Editing a minibinder against an Activator of Hsp90 ATPase homologue

The target, Activator of Hsp90 ATPase homologue 1/2-like C-terminal domain-containing protein: MTDNELDDQPIEEETTELRITRTVDTPREHLWEAWTDPEQVAKWWGPNGFTTTVHEMNVRLGSVWRFVMHGPDGADYRNEFVSDEIVEPERLIYTHPPNEENGFLRFQVTVAFDEGDGGRNDLTFRMDFDSAAERETLEEFGGVEAADQTLDRLGGFLTNGGAGGGE

The starting design, an 85-residue minibinder: MSLVEQIKSLVEEYIKKVKESSDKEEINKIKAKFLKSVGKALSEANMTDKDFKELRKLLKEFAKKEDLKYVGFIVFLRVKRARNQ

Backbone model:
């Protein structure tokens, strides 16, 4: 077996993607709501020190998620995602379009909720970049840590009875 | 003034001005002016490999401050874009 016969190996896909997986004790519909209800998103979204205001969030193909992250530096960071795929309650795919304010960084986000054993669910958060160089830059500047913090805040939101505890 | 010295000066001025302000609209203006100035410096420079390596180091140190990490990342993306034309 040669390396050429393995051209479709995940390693090549891993060079342009960043992936974080979590196993949670939260029903899949609660995860879906946490990601698709603007009032819930506003409570947990962002790395430590950021707060978020959601201006527009429609869960439809081609719709725009428009929000502002209020940074710990006091500055606002406007952001938009464009919906590419919506498969309730399993998967959301969104594109982060490049613009001057975000340093012209384009990437696609996949959020997937897969049922596991005993009511546990696997959450996959994946970012797909145009190049390995862009992925490496995000990692170098703390992007993995920022994503981990964001998912930790989601976990805290879900377990501390924000919107998820009442179901 | 070298490209590295220009960017370092802009970053230090940004940090100072943001710390001196408590008004969100003023801070947003400071950020916008800072990013515009960075863009101008990069567009006018012939960046060497040495410049790129020094800017990378500088901006990583800037990004280590939690409240400034996002801006440092954005600036470095612009540095990389300018190098690659």
């Amino acid at each position: 077996m040669t390396d050429n016969e393995l051209d479709d190996q995940p390693i090549e896909e891993e060079t342009t993607e960043l992936r974080i997986t979590r196993t949670v004790d939260t029903p899949r519909e609660h995860l879906w709501e946490a990601w698709t209800d603007p009032e819930q998103v506003a409570k947990w979204w962002g790395p430590n020190g950021f707060t978020t205001t959601v201006h527009e969030m429609n869960v439809r193909l081609g719709s725009v998620w428009r929000f502002v992250m209020h940074g710990p530096d006091g500055a606002d960071y406007r952001n938009e995602f464009v919906s590419d795929e919506i498969v309730e309650p399993e998967r959301l795919i969104y594109t982060h379009p490049p613009n001057e304010e975000n340093g012209f960084l384009r990437f696609q986000v996949t959020v997937a909720f897969d049922e596991g054993d005993g009511g546990r669910n696997d959450l996959t958060f994946r970012m797909d970049f145009d190049s390995a160089a862009e992925r490496e830059t995000l990692e170098e500047f703390g992007g993995v840590e920022a994503a981990d913090q964001t998912l930790d805040r989601l976990g805290g939101f879900l377990t501390n009875g924000g919107a998820g505890g009442g179901e | 003034m070298s490209l590295v010295e220009q960017i370092k000066s802009l970053v230090e001025e940004y940090i100072k001005k943001v710390k001196e302000s408590s008004d969100k609209e003023e801070i947003n203006k400071i950020k916008a002016k800072f990013l515009k100035s960075v863009g101008k410096a990069l567009s006018e420079a012939n960046m060497t490999d040495k410049d790129f390596k020094e800017l990378r180091k500088l901006l990583k140190e800037f990004a280590k401050k939690e409240d400034l990490k996002y801006v440092g990342f954005i600036v470095f993306l612009r540095v990389k874009r300018a190098r690659n034309q």

The site combines the target's strand residues Gly74 to Tyr77, its loop around Glu100 to Phe104, and its helix bearing Thr137, Glu140 and Phe141. Binder helix 2 lies against the strand, helix 3 meets the target helix, and helix 4 reaches all three regions. Every structure and effect here is computed, not measured, and reflects how a predicted interface is rated.

Each variant edits the parent, meaning the best binder so far, and is compared with it.

1. In the I74V, F76P variant, predicted recognition of the target is poorer than in the parent. On binder helix 4, the shorter Val74 loses target Tyr77, while Pro76 keeps target Phe141 but loses Thr137. Proline may also strain the helix, though either edit could be responsible.

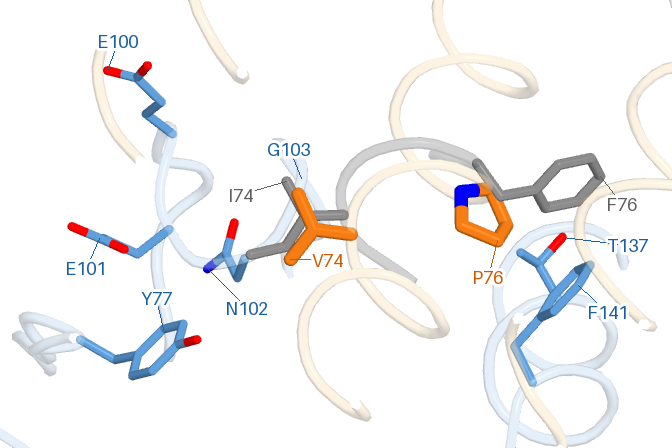
I74V and F76P near target Tyr77, Thr137 and Phe141, with old side chains gray, new ones orange and target residues blue. Each close-up shows one of several predicted models, with close polar atoms joined by dashes; the text follows the consensus of the predictions, so the two can differ.

2. As far as binding the target goes, K60E with L68K is predicted to be highly detrimental. Position 60, on binder helix 3, still touches target Phe141 but now puts a negative charge beside target Glu140, which probably repels it. Binder loop position 68 has no stable target contact before or after.

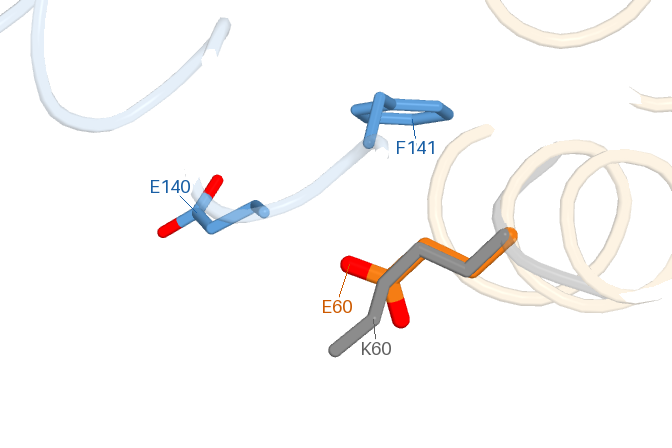
K60E beside target Glu140 and Phe141.

3. In terms of modelled binding, K31R with E66D is a step backward from the parent. On binder helix 2, Arg31 stays against target Tyr77 and gains a salt bridge to Glu101, but loses lysine's hydrogen bond to the target Asp76 backbone, perhaps a poor exchange. Binder loop position 66 only grazes target Pro72 either way.

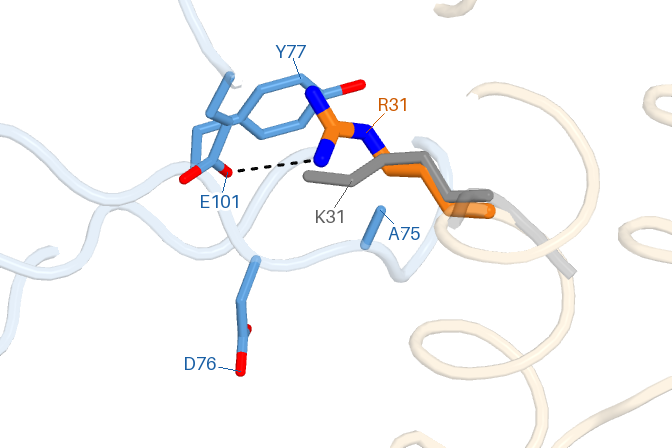
K31R with target Asp76, Tyr77 and Glu101.

4. What L77Y with R78L produces is weaker predicted binding. On binder helix 4, Tyr77 adds contacts with target Phe104 and Glu134, while Leu78 trades a hydrogen bond to the target Glu100 backbone for contact with Phe104. The lost bond or the tyrosine's bulk may outweigh the added contacts.

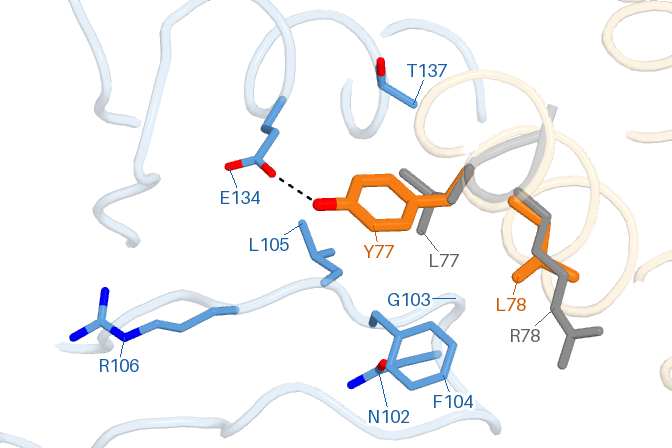
L77Y and R78L near target Gly103, Phe104, Leu105 and Glu134.

5. In the K24N, F73Y variant, computed recognition is about equal to the parent's. On binder helix 2, Asn24 replaces a salt bridge to target Asp76 with hydrogen bonds to that residue and the Gly74 backbone, which may compensate. On helix 4, Tyr73 loses target Thr137 but keeps its ring against Leu105, Leu138 and Phe141.

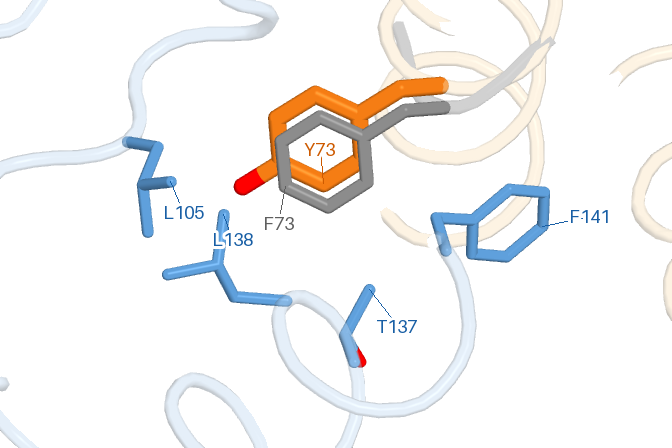
F73Y among target Leu105, Thr137, Leu138 and Phe141.

6. As far as predicted binding goes, A63Y with K80M is neutral. Tyr63, on binder helix 3, adds a hydrogen bond to the target Phe141 backbone. Met80, on helix 4, gives up hydrogen bonds to target Ala133 and Thr137 and rests on Glu134. Gains and losses may cancel.

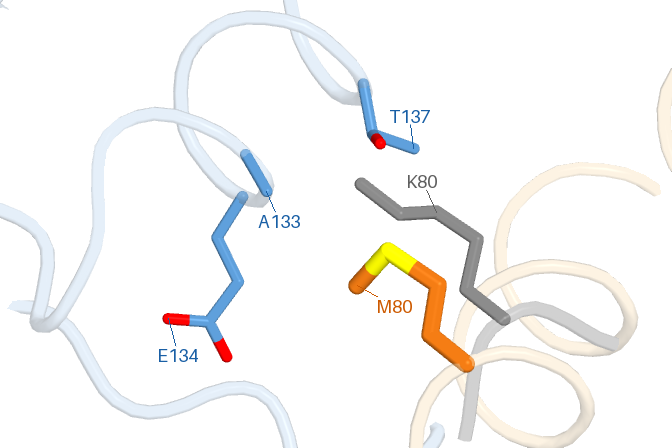
K80M near target Ala133, Glu134 and Thr137.

7. In terms of predicted binding, F73L with F76M is an improvement over the parent. Both helix 4 positions keep target Thr137 and Phe141, and although Leu73 loses target Leu105, binder Leu77 now reaches Thr137 too. Slimmer, nonaromatic side chains may fit the target helix more comfortably. Both edits are carried forward.

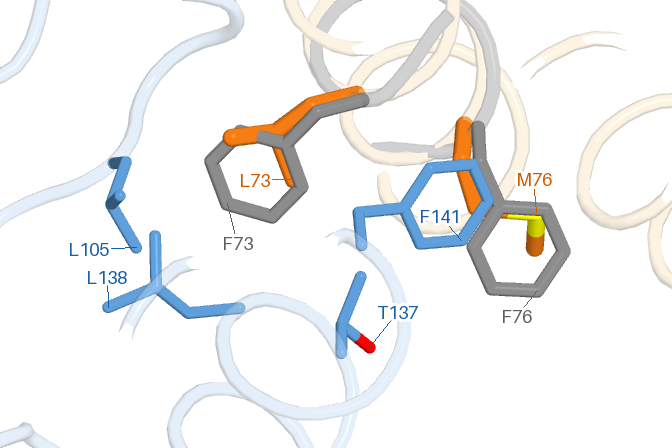
F73L and F76M with target Leu105, Thr137, Leu138 and Phe141.

8. What D67G with R81F produces is much weaker predicted binding. In the parent, loop residue Asp67 touches target Asp73, and Arg81 on helix 4 lies against target Phe104. The variant cannot be placed reliably, so its contacts offer no explanation, though glycine might loosen the binder's loop.

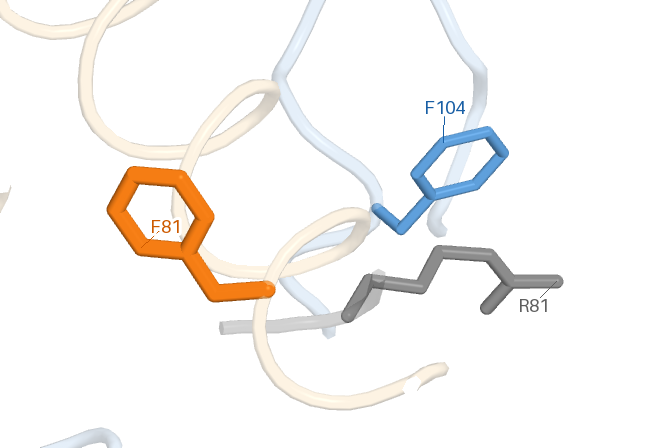
R81F near target Phe104, with the variant laid onto the parent's pose.

9. In the K24R, N28M variant, modelled recognition is poorer than in the parent. On binder helix 2, Arg24 preserves lysine's bonds to target His70 and Asp76. Met28 touches target Ala75 and Asp76 but loses asparagine's hydrogen bonds to the Asp76 side chain and backbone, the likelier cost.

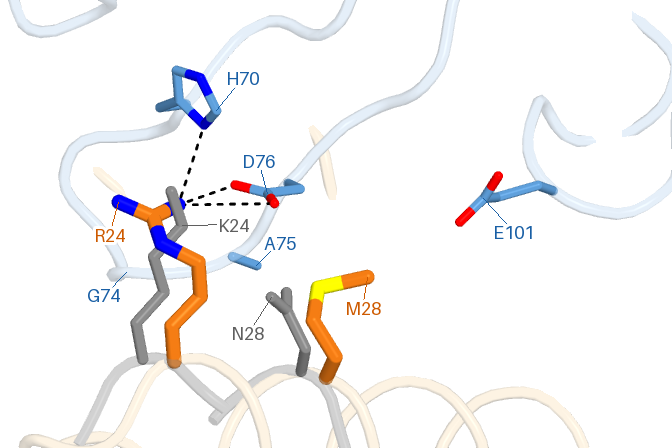
K24R and N28M near target His70, Ala75 and Asp76.

10. As far as binding goes, K60S with R81I is expected to be neutral. Binder Ser60 touches target Glu140 and Phe141, while binder Ile81 lets go of target Phe104. The pose shifts, and new contacts, including a salt bridge from binder Lys64 to target Glu145, may offset the lost packing.

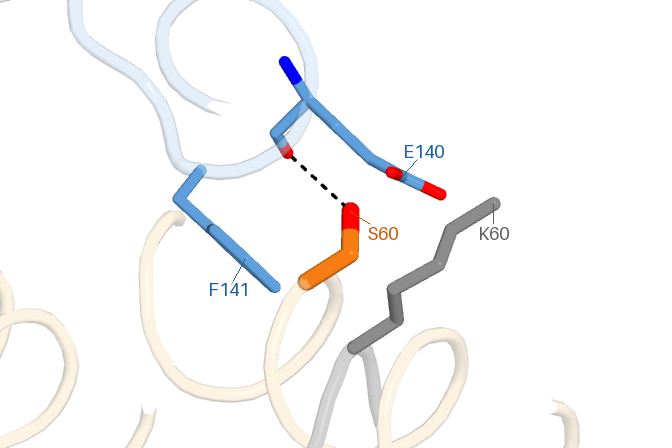
K60S beside target Glu140 and Phe141.

11. In terms of computed binding, Y70E with M76R is a large step backward. On binder helix 4, Glu70 abandons target Phe50 and Tyr77, aromatic residues that probably suit a charge poorly. Binder Arg76 keeps target Phe141, loses Thr137 and pairs with Glu145, and the binder adopts a different pose.

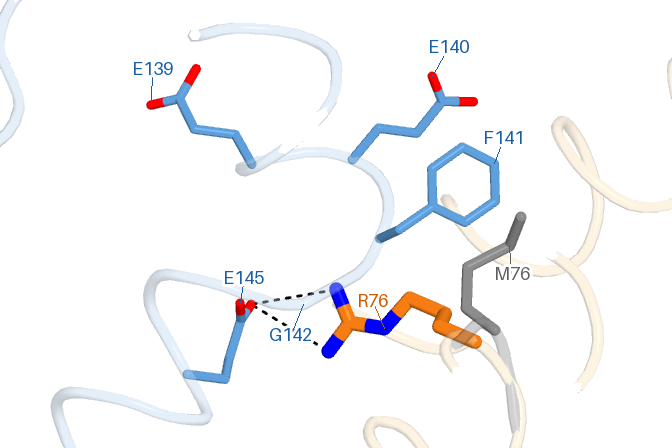
M76R near target Phe141 and Glu145, with the parent laid onto the new pose.

12. What I27T with R81P produces is essentially unaltered predicted binding. On binder helix 2, Thr27 covers target Gly74 and Ala75 as isoleucine does. Binder Pro81 keeps target Phe104 and adds Glu134. Proline may be tolerated here because it sits so near the chain's end.

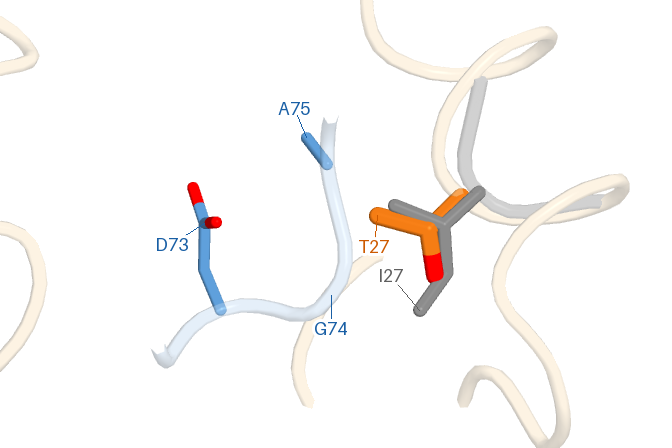
I27T beside target Asp73, Gly74 and Ala75.

13. In the G39R, K60L variant, predicted recognition is improved over the parent. On binder helix 2, Arg39 forms a salt bridge with target Glu100 where glycine makes no lasting contact. On helix 3, Leu60 keeps target Phe141, a natural partner for a nonpolar side chain, and adds Glu140. Either edit may help, and both are carried forward.

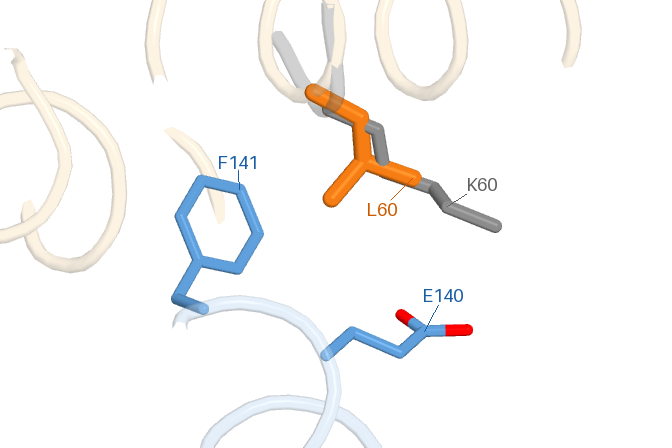
K60L beside target Glu140 and Phe141.

14. As far as modelled binding goes, K24H with R39Y is neutral. Binder His24 exchanges a hydrogen bond to target His70 and a salt bridge to Asp76 for hydrogen bonds to Gly74 and Asp76. Binder Tyr39 only brushes target Glu100. Neither salt bridge seems essential, although new packing by binder Arg78 may compensate.

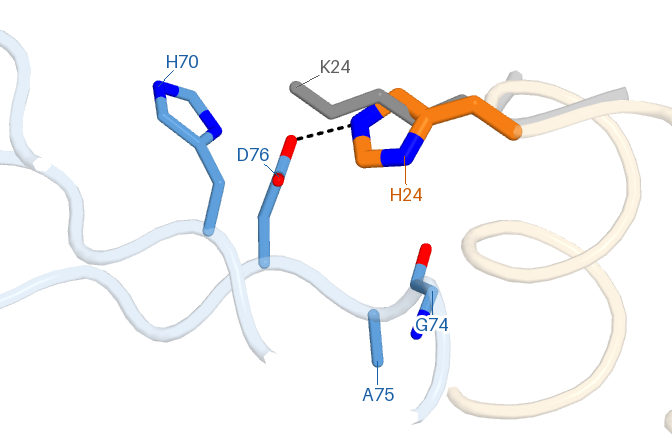
K24H near target His70, Gly74 and Asp76.

15. In terms of predicted binding, Y70V with K80L is an improvement over the parent. On binder helix 4, Val70 keeps target Phe50 and Tyr77 while releasing Pro72. Binder Leu80 replaces lysine's hydrogen bonds with packing against target Ala133 and Glu134. Compact nonpolar side chains may seat this helix better. Both edits are carried forward.

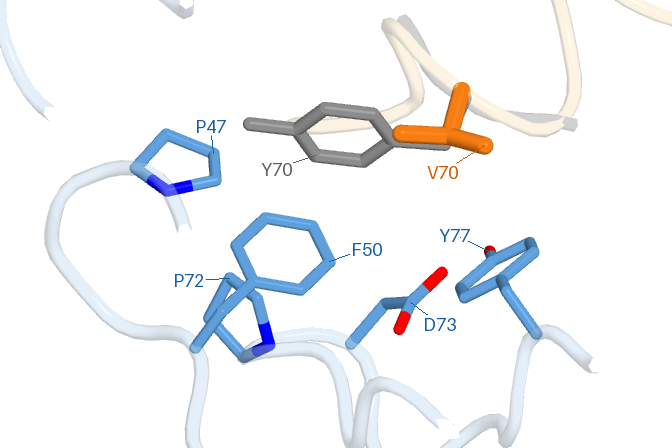
Y70V near target Phe50, Pro72 and Tyr77.

16. What L77Q with R81Y produces is weaker computed binding. On binder helix 4, the polar Gln77 keeps target Leu105 but loses Gly103 and Thr137, whereas Tyr81 preserves the contact with target Phe104. The loss of leucine's packing is the more plausible cause.

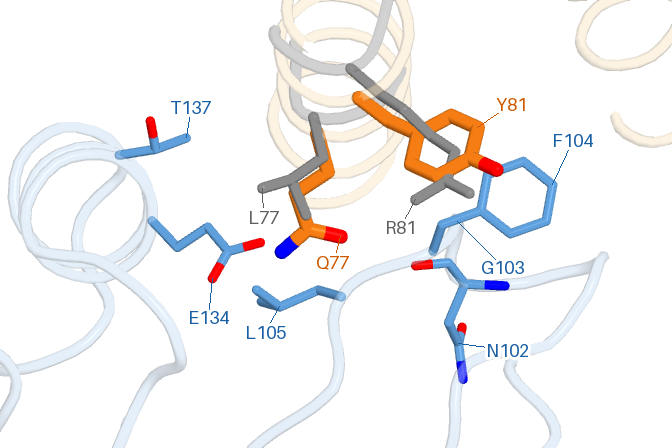
L77Q and R81Y near target Gly103, Phe104, Leu105 and Thr137.

17. In the R56V, M76L variant, predicted recognition is far poorer than in the parent. Valine cannot make the salt bridge from Arg56, on binder helix 3, to target Glu140, and branched leucine may fit target Thr137 and Phe141 less well than binder Met76. No dependable pose emerges, so both explanations remain conjecture.

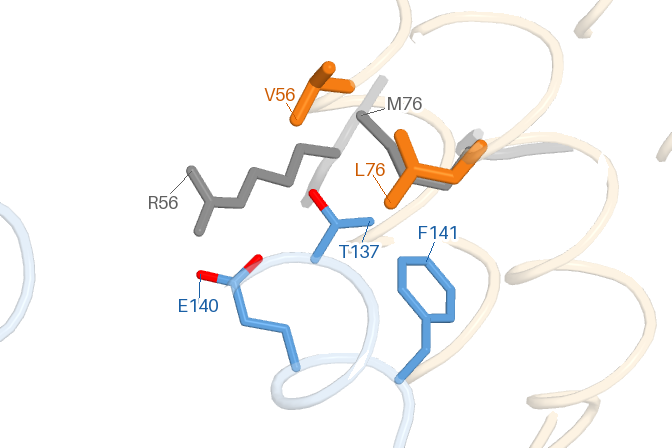
M76L and R56V with target Thr137, Glu140 and Phe141.

The best design overall is variant 15, which carries G39R, K60L, Y70V, F73L, F76M and K80L. Its interface is confidently modelled, and it is predicted to bind far better than the starting design.

Its sequence: MSLVEQIKSLVEEYIKKVKESSDKEEINKIKAKFLKSVRKALSEANMTDKDFKELRKLLLEFAKKEDLKVVGLIVMLRVLRARNQ

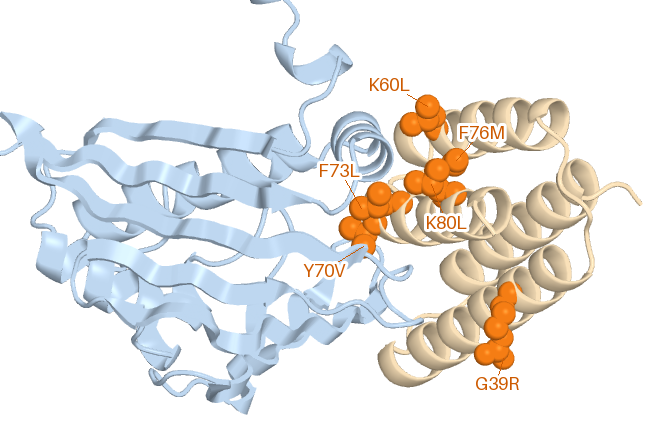
The final complex, with the target pale blue, the binder pale orange and side chains that differ from the start as orange spheres.

The predictions favor a binder with a nonaromatic, hydrophobic face. Binder Leu60, Leu73 and Met76 gather around target Phe141, binder Val70 meets target Phe50 and Tyr77, binder Leu77 spans target Gly103, Leu105 and Thr137, and binder Leu80 rests on target Ala133 and Glu134. Around that face they favor polar partners for the target's acidic residues: binder Asn28 and Lys31 hydrogen bonding to target Asp76, a hydrogen bond donor at binder position 24, and probably binder Arg56 pairing with target Glu140. Binder positions 27, 39 and 81 appear to tolerate some change.

Because the edits come in pairs, each individual preference is an inference. With that caution, the predictions argue against an acid at binder position 60 or 70, proline, arginine or leucine at 76, tyrosine or glutamine at 77, glycine at 67, and edits that give up the hydrogen bonds from binder positions 28, 31 and 78 to the target's backbone.